Interviewer: A proline in a loop of TolA, the cell envelope integrity protein of Rheinheimera pacifica, has several aromatic antibody side chains against it. Here are the sequences, with each chain numbered sequentially.

Target: MIELVFSLLLAAPELEKKYEYCYKPNRCQMVNAVVYNTVLIRNQIQKFKPVLPAGLTCMVNLKLSPDGGITSISALNCDPQYSAMIIKGIVSASPFEMIPEAYSHVYDINLTISH

Starting antibody Fv: VH: QVQLVQSGAEVKKPGSSVKVSCKASGGSYSDQKIGWVRQAPGQGLEWVGSVRIFVDLPNYARKFQGRVTITADKSSNIAYMELTSLRFEDTAVYYCARIRFYWRRSDGPRSFSITLVWGQGTTVTVSS VL: QSALTQPPSASGSPGQSVTISCTGTYNDIGKYVSVSWYQQHAGKVPKLMIFEDSKRPSGVPDRFSGSKSGNTASLTVSGLQAEDEADYYCSSADSKNKYVVFGGGTKLTVL

A model of the two together, with the target as the first chain:
Amino acid sequence: MIELVFSLLLAAPELEKKYEYCYKPNRCQMVNAVVYNTVLIRNQIQKFKPVLPAGLTCMVNLKLSPDGGITSISALNCDPQYSAMIIKGIVSASPFEMIPEAYSHVYDINLTISH
Amino acid sequence: QVQLVQSGAEVKKPGSSVKVSCKASGGSYSDQKIGWVRQAPGQGLEWVGSVRIFVDLPNYARKFQGRVTITADKSSNIAYMELTSLRFEDTAVYYCARIRFYWRRSDGPRSFSITLVWGQGTTVTVSS
Amino acid sequence: QSALTQPPSASGSPGQSVTISCTGTYNDIGKYVSVSWYQQHAGKVPKLMIFEDSKRPSGVPDRFSGSKSGNTASLTVSGLQAEDEADYYCSSADSKNKYVVFGGGTKLTVL
């Protein structure tokens, strides 16, 4: 299970452009750029899903460049035995798709990874 | 602007090993991926493998698996490629390259893209 | 590892146009993967000529153009000049495993 927790998602009502996100082929909804970019990042990390033993969680801070490259990654609350494996998994998922107008809102991400 | 400076030319005997260095400067230090590409005389470009410097995460082409070791020293921004059990056909120019993988969305569908910035090359000659 | 096919050679006379093809499978240069092109003069390092299928880096003349249709990318050199004689490589990536993929190269001769 991978849950994305942004450090502080400032509401940005001035984000006018909407993006169509389809969670199933014929089930779509319109979302703002921040929500859309969050989903893109989460789905990409899930393809490289890091695995933890049951009952353990790992929190990781991830900072991104405008091109979606990783500029910083660190374990915040993670058993040292597993932190390197988790970090390598997330690095393998990079680069991430970045929507330019969302960048200032999503460039600093806290990830919570659990079994 | 990323710049790559490689170690000097090497002359080696069959059965020995070579270790080529590649120092990266002038770019982001957090997400640097350094690849190695070789080119035998009169031949095309051949992918050897890569490493992500900041996590020392190597990736090797199947042809070189078992003979190549690609490492990185995060503190110095130097990547290394070591090739063991050298043969005559390993004679080549060995390039390091900074690799950018990224997602671009232009006037069409989004695409996964790649560009390389090349080092000057290191000639490795294997002679008996 | 090479899944990109280029003709081994191409030729043209000064002032003409030459097109070099680069054909791969759907996963190599198809729907979601772009192509870069590199020029290499004898004894020199490769130089990026085209990226993102059709974009030119600063300093590359506009007589070099790139396009892509289906699984085939193309590099066109118009107004052919003697200094265009070089080897040309297409390149793409495996998006999942992050491997670099090269074509076999095309030797362009200016007649």

What holds that proline?

Designer: Heavy-chain Phe101, Trp103 and Phe112, all in CDR-H3, pack against it, at target position Pro95. Every structure and binding outcome here comes from a predictive model, not from measurement.

Interviewer: The first trial pairs heavy-chain p.Arg100Glu and p.Arg104Lys. What happens?

Designer: Arg100 forms a salt bridge with target Asp67, while Arg104 has no steady contact. Predicted affinity decreases, and the model finds no reliable pose. Putting an acid opposite an acid is the likely problem, though neither mutation is tested alone. The starting design remains the reference, our best so far.

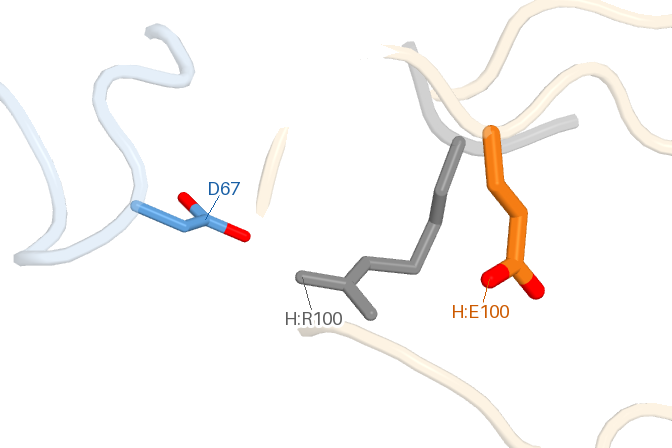
Heavy-chain p.Arg100Glu near target Asp67, with the old side chain gray, the new one orange and target residues blue. Throughout, dashed lines are the polar contacts of just the one model drawn; the text counts only contacts that most of the models share.

Interviewer: What about heavy-chain p.Val55Glu and p.Arg110Asn with light-chain p.Lys98Ile?

Designer: Val55 rests on target Val91, Arg110 pairs with target Glu97, and Lys98 hydrogen-bonds to the target backbone at Ser92 and Ser94. The set is predicted to impair binding and is dropped. Its placement is uncertain, but each mutation plausibly removes something useful: a nonpolar surface, a positive charge or a hydrogen-bond donor.

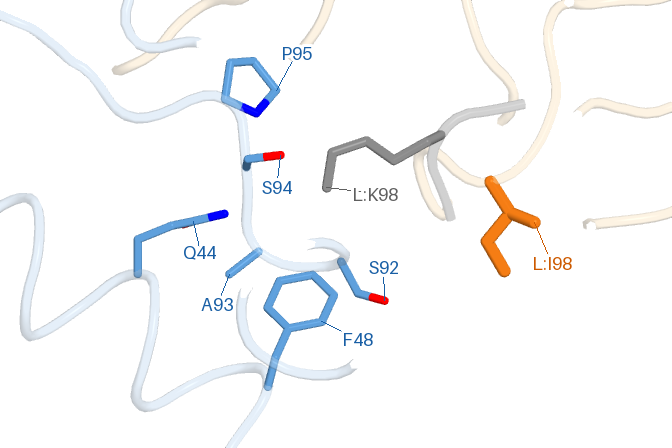
Light-chain p.Lys98Ile, overlaid on the earlier pose, near target Ser92, Ser94 and Pro95.

Interviewer: And heavy-chain p.Ser30Val with p.Phe112Leu?

Designer: Ser30, in CDR-H1, touches target Thr71 and hydrogen-bonds to its backbone, and Phe112 sits on Pro95. Predicted affinity increases greatly, making this the reference. Val30 packs against target Ile70, while Leu112 only grazes Pro95. Heavy-chain Asp31 gains packing on target Ser94, and heavy-chain Tyr102 on target Asp67. Valine may suit the nonpolar Ile70 better, but the credit belongs to the pair.

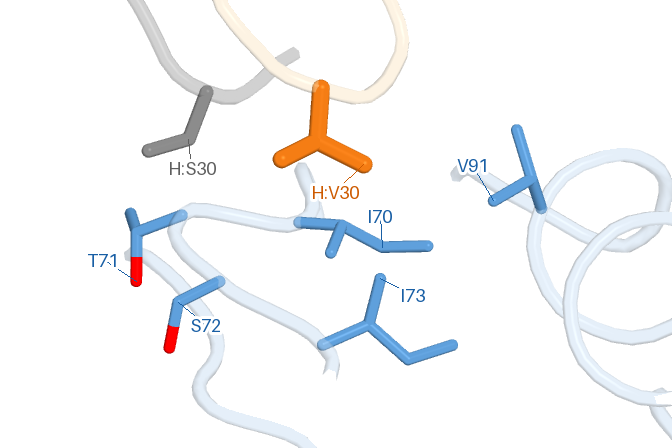
Heavy-chain p.Ser30Val beside target Ile70, Thr71 and Ile73.

Interviewer: How do heavy-chain p.Tyr29Val and p.Arg110Lys fare?

Designer: Tyr29 brushes target Ile70. Arg110 has its salt bridge to Glu97 and a hydrogen bond to target Met98's backbone. They are predicted to be tolerated, with no gain, so the reference stands. Val29 makes no steady contact, and Lys110 keeps the salt bridge, probably preserving what matters most there.

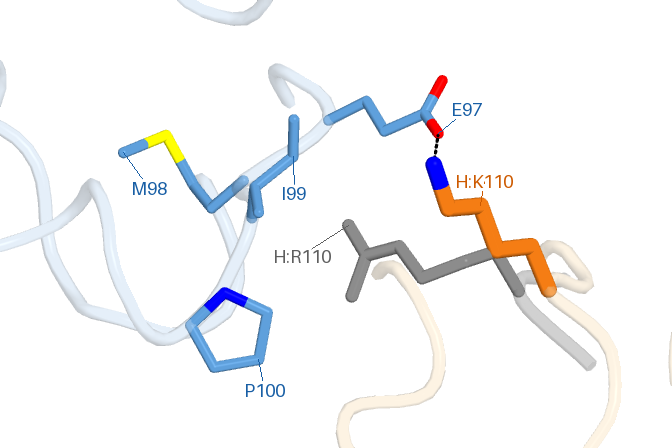
Heavy-chain p.Arg110Lys near target Glu97 and Met98.

Interviewer: What does heavy-chain p.Asp31Tyr do?

Designer: Asp31 nestles against target Gly69, Ile70 and Ser94, hydrogen-bonding to Ile70's backbone and to Ser94. The variant is far less likely to bind, by the model, and is discarded. Tyr31 spreads over target Ile70 to Ile73 and Val91, but those hydrogen bonds disappear, as does heavy-chain Val30's packing on Ile70. Broader contact apparently cannot replace a precise polar fit.

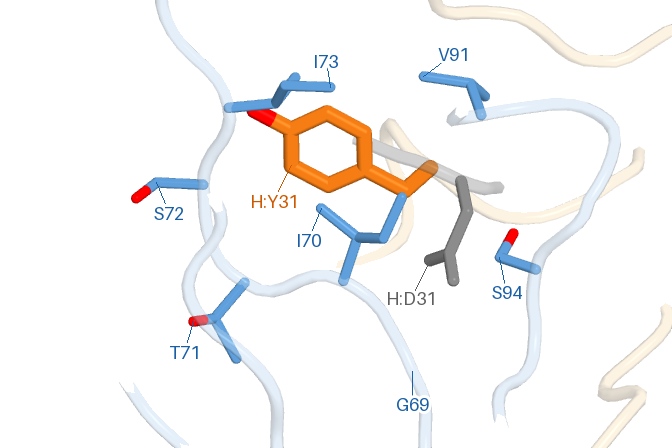
Heavy-chain p.Asp31Tyr among target Gly69, Ile70, Ile73 and Ser94.

Interviewer: And heavy-chain p.Arg110Lys alone?

Designer: Arg110 still engages target Glu97 and Met98. Predicted affinity is essentially unchanged, so arginine stays. Lysine gives up the backbone bond but packs on Glu97 and pairs with its charge, suggesting that either basic residue serves.

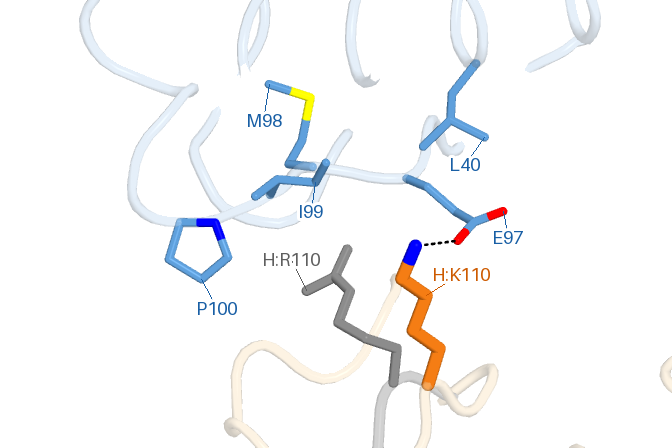
Heavy-chain p.Arg110Lys beside target Glu97, Met98 and Ile99.

Interviewer: Next come heavy-chain p.Arg52Pro, p.Leu57Gly and p.Trp103Tyr.

Designer: In CDR-H2, Arg52 touches target Ser92 and hydrogen-bonds to Ser94, and Leu57 leans on target Lys88. Trp103 covers target Pro95 to Glu97 and bonds to the backbone at Asp67 and Pro95. The combination is predicted to be severely damaging and is not kept. No dependable pose emerges. Proline and glycine could distort CDR-H2, and tyrosine lacks the indole's shape, but I cannot apportion the loss.

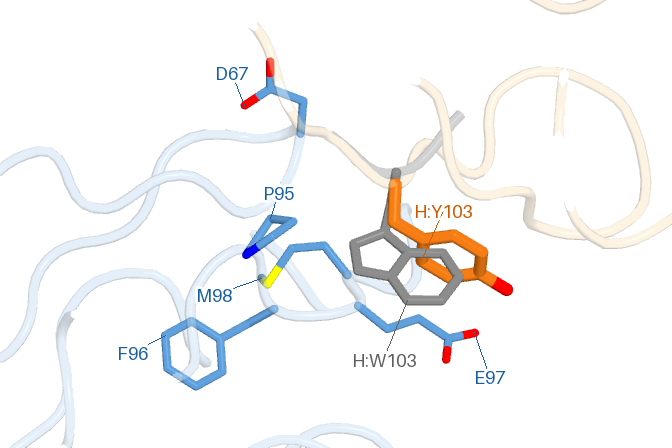
Heavy-chain p.Trp103Tyr, overlaid on the earlier pose, near target Asp67, Pro95 and Glu97.

Interviewer: What about heavy-chain p.Arg105Trp?

Designer: Arg105, in CDR-H3, has no lasting contact with the target. The mutation is predicted to improve binding and enters the reference. Trp105 packs against target Tyr19, Tyr36, Leu40, Met98, Ile99 and Pro100, a largely hydrophobic patch that probably rewards a broad ring. The pose also shifts: heavy-chain Tyr29 hydrogen-bonds to target Ser65 and Asp67, while heavy-chain Asp31 leaves target Gly69 and Ile70.

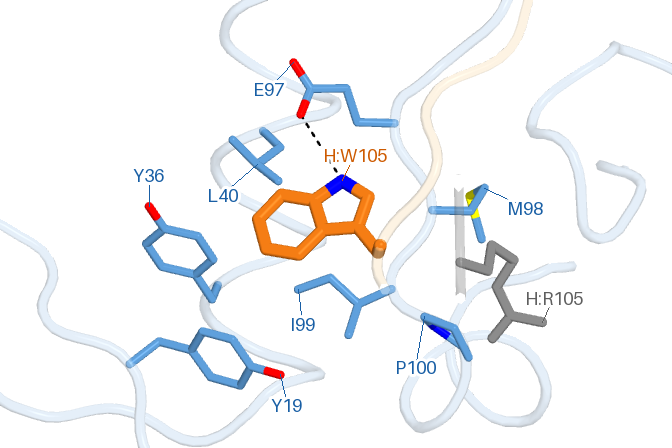
Heavy-chain p.Arg105Trp, with the old binder overlaid on the new pose, near target Tyr36, Leu40, Met98 and Pro100.

Interviewer: And heavy-chain p.Arg52Tyr and p.Thr115Ser with light-chain p.Tyr99Arg?

Designer: Arg52 now hydrogen-bonds to the target at Val91, Ser92 and Ser94. The other two have no steady contact. Together the mutations are predicted to be advantageous, and all are carried forward. Tyr52 packs on the helix at Val91 and Ser92, while Ser115 and Arg99 still make no stable contact. The pose moves again, restoring heavy-chain Asp31 to target Gly69 and Ile70 at the cost of heavy-chain Tyr29's hydrogen bonds. The ring may suit that helix, though indirect effects of its companions remain possible.

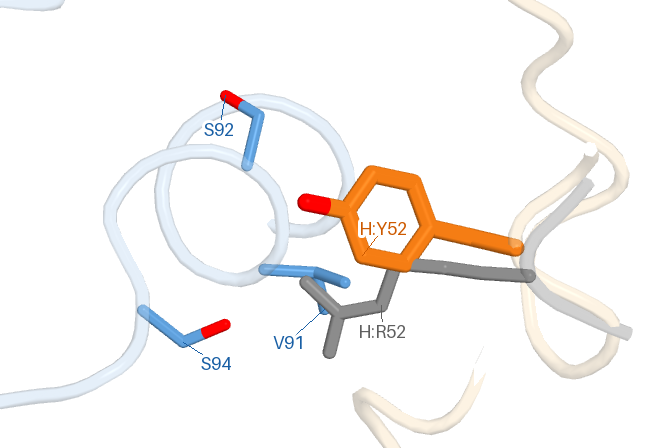
Heavy-chain p.Arg52Tyr, with the old binder overlaid on the new pose, near target Val91, Ser92 and Ser94.

Interviewer: How does heavy-chain p.Asp31Gln compare?

Designer: Asp31 again bonds to target Ile70 and Ser94. Predicted affinity decreases sharply, so aspartate stays. Gln31 merely packs on Ile70, and heavy-chain Tyr29 loses its packing on target Ser65, Gly69 and Thr71. Polarity alone seems insufficient: like tyrosine, glutamine is longer and uncharged.

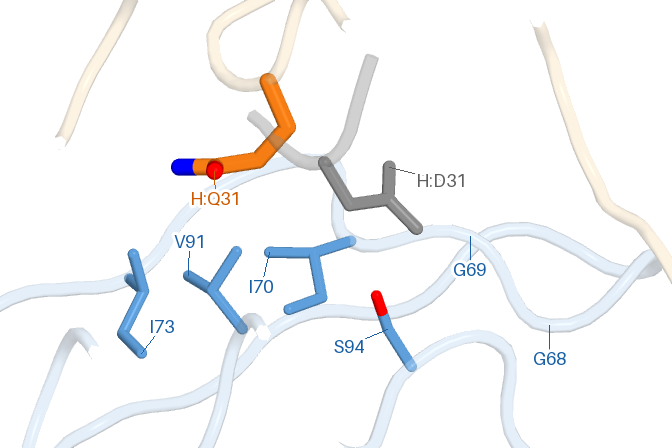
Heavy-chain p.Asp31Gln near target Gly69, Ile70 and Ser94.

Interviewer: What of heavy-chain p.Tyr29Asn, p.Trp103Ile and p.Trp105Tyr?

Designer: Tyr29 lies on target Ser65, Gly69 and Thr71, and Trp103 spans Pro95 to Glu97. Trp105 now touches target Pro66, Met98, Pro100 and Tyr103. By the model, this variant is less likely to bind, and the reference holds. Asn29 touches only target Ile70. Ile103 keeps the main-chain bond to Asp67 and packing on Pro95, but loses the hydrogen bond to that proline. Tyr105 reaches just target Ile99 and Pro100. Smaller side chains probably cover too little, though their effects are not separated.

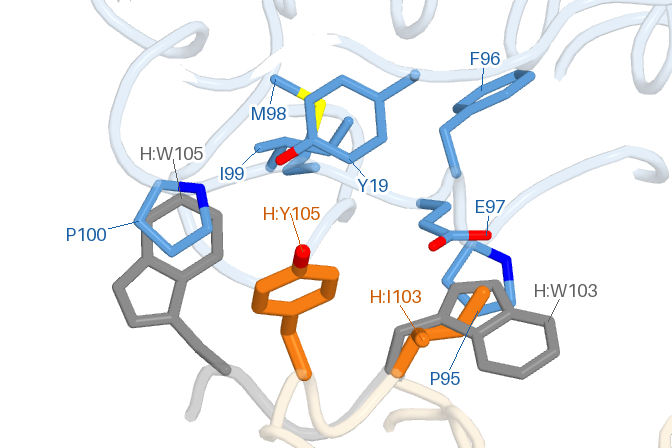
Heavy-chain p.Trp105Tyr and p.Trp103Ile, with the old binder overlaid on the new pose, along target Pro95 to Pro100.

Interviewer: And heavy-chain p.Tyr29Leu with p.Asp31Tyr?

Designer: Tyr29 and Asp31 both touch target Gly69, with Asp31 also bonding to Ile70 and Ser94. The pair is predicted to impair binding severely and is set aside. Leu29 finds no steady partner. Tyr31 lies along the target strand and bonds to Ile73's backbone, while heavy-chain Val30 loses its hold on Ile70 and Ser72. As before, the ring seems to displace its neighbour.

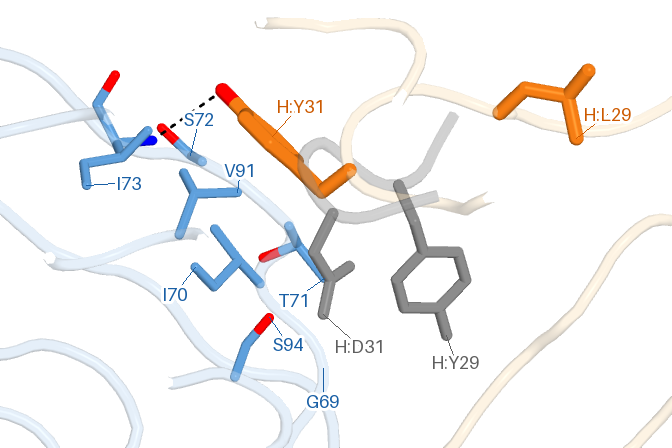
Heavy-chain p.Asp31Tyr and p.Tyr29Leu near target Gly69 to Ile73 and Ser94.

Interviewer: What happens with heavy-chain p.Leu57Trp?

Designer: Leu57 only skims target Lys88 and Ser92. Predicted affinity stays about level, and leucine remains. Trp57 packs on Lys88, but covering a flexible, charged side chain probably earns little.

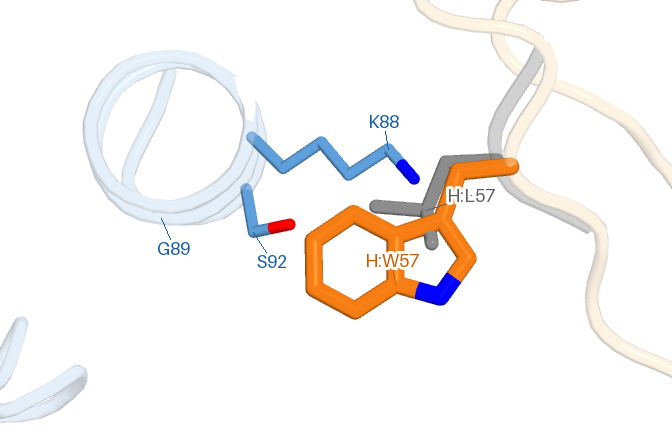
Heavy-chain p.Leu57Trp near target Lys88 and Ser92.

Interviewer: And heavy-chain p.Asp31Glu, p.Arg100Glu and p.Trp105His?

Designer: Asp31 bonds to target Ile70 and Ser94, Arg100 pairs with target Asp67, and Trp105 lies by target Met98 and Pro100. Predicted affinity decreases steeply, so none is kept. The model cannot place the variant with confidence. A longer acid, a reversed charge and a smaller ring could each contribute.

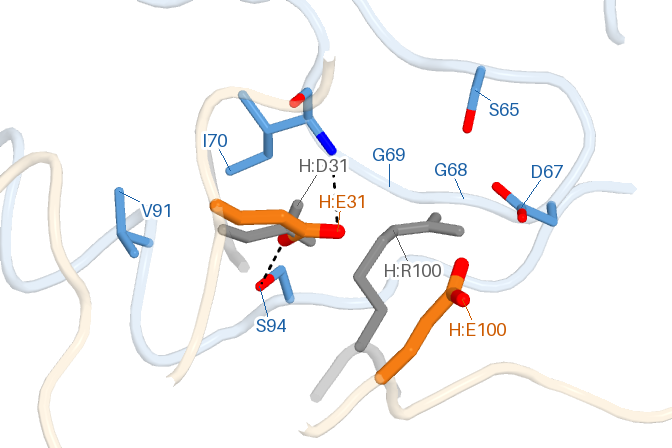
Heavy-chain p.Asp31Glu and p.Arg100Glu near target Asp67, Ile70 and Ser94.

Interviewer: Which design is best overall?

Designer: The one carrying heavy-chain p.Ser30Val, p.Arg52Tyr, p.Arg105Trp, p.Phe112Leu and p.Thr115Ser, plus light-chain p.Tyr99Arg. It is far more likely to bind than the start, by the model, and its predicted interface is confident.

Final design: VH: QVQLVQSGAEVKKPGSSVKVSCKASGGSYVDQKIGWVRQAPGQGLEWVGSVYIFVDLPNYARKFQGRVTITADKSSNIAYMELTSLRFEDTAVYYCARIRFYWRWSDGPRSLSISLVWGQGTTVTVSS VL: QSALTQPPSASGSPGQSVTISCTGTYNDIGKYVSVSWYQQHAGKVPKLMIFEDSKRPSGVPDRFSGSKSGNTASLTVSGLQAEDEADYYCSSADSKNKRVVFGGGTKLTVL

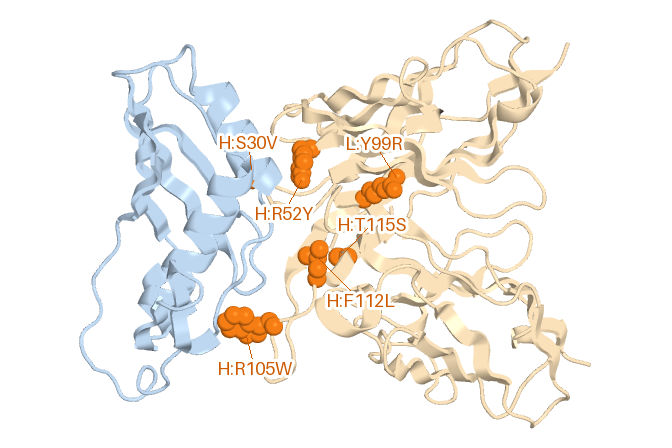
The final complex, with the target pale blue, the binder pale orange and side chains that differ from the start as orange spheres.

Interviewer: So what does this target want?

Designer: The predictions most clearly favor heavy-chain Asp31 between target Ile70 and Ser94, and heavy-chain Trp105 by target Met98 and Pro100. Heavy-chain position 110 takes arginine or lysine near target Glu97.

With evidence only from combined mutations, they also favor heavy-chain Val30 against target Ile70, Tyr52 and Val55 against target Val91, Arg100 opposite target Asp67, and Trp103 with Leu112 around target Pro95. Light-chain Lys98 supplies hydrogen bonds to the target backbone at Ser92 and Ser94.

On the heavy chain, they argue against longer side chains at 31 and, less directly, an acid at 100 or smaller residues at 103 and 105. Extra bulk at 57 brings no predicted benefit.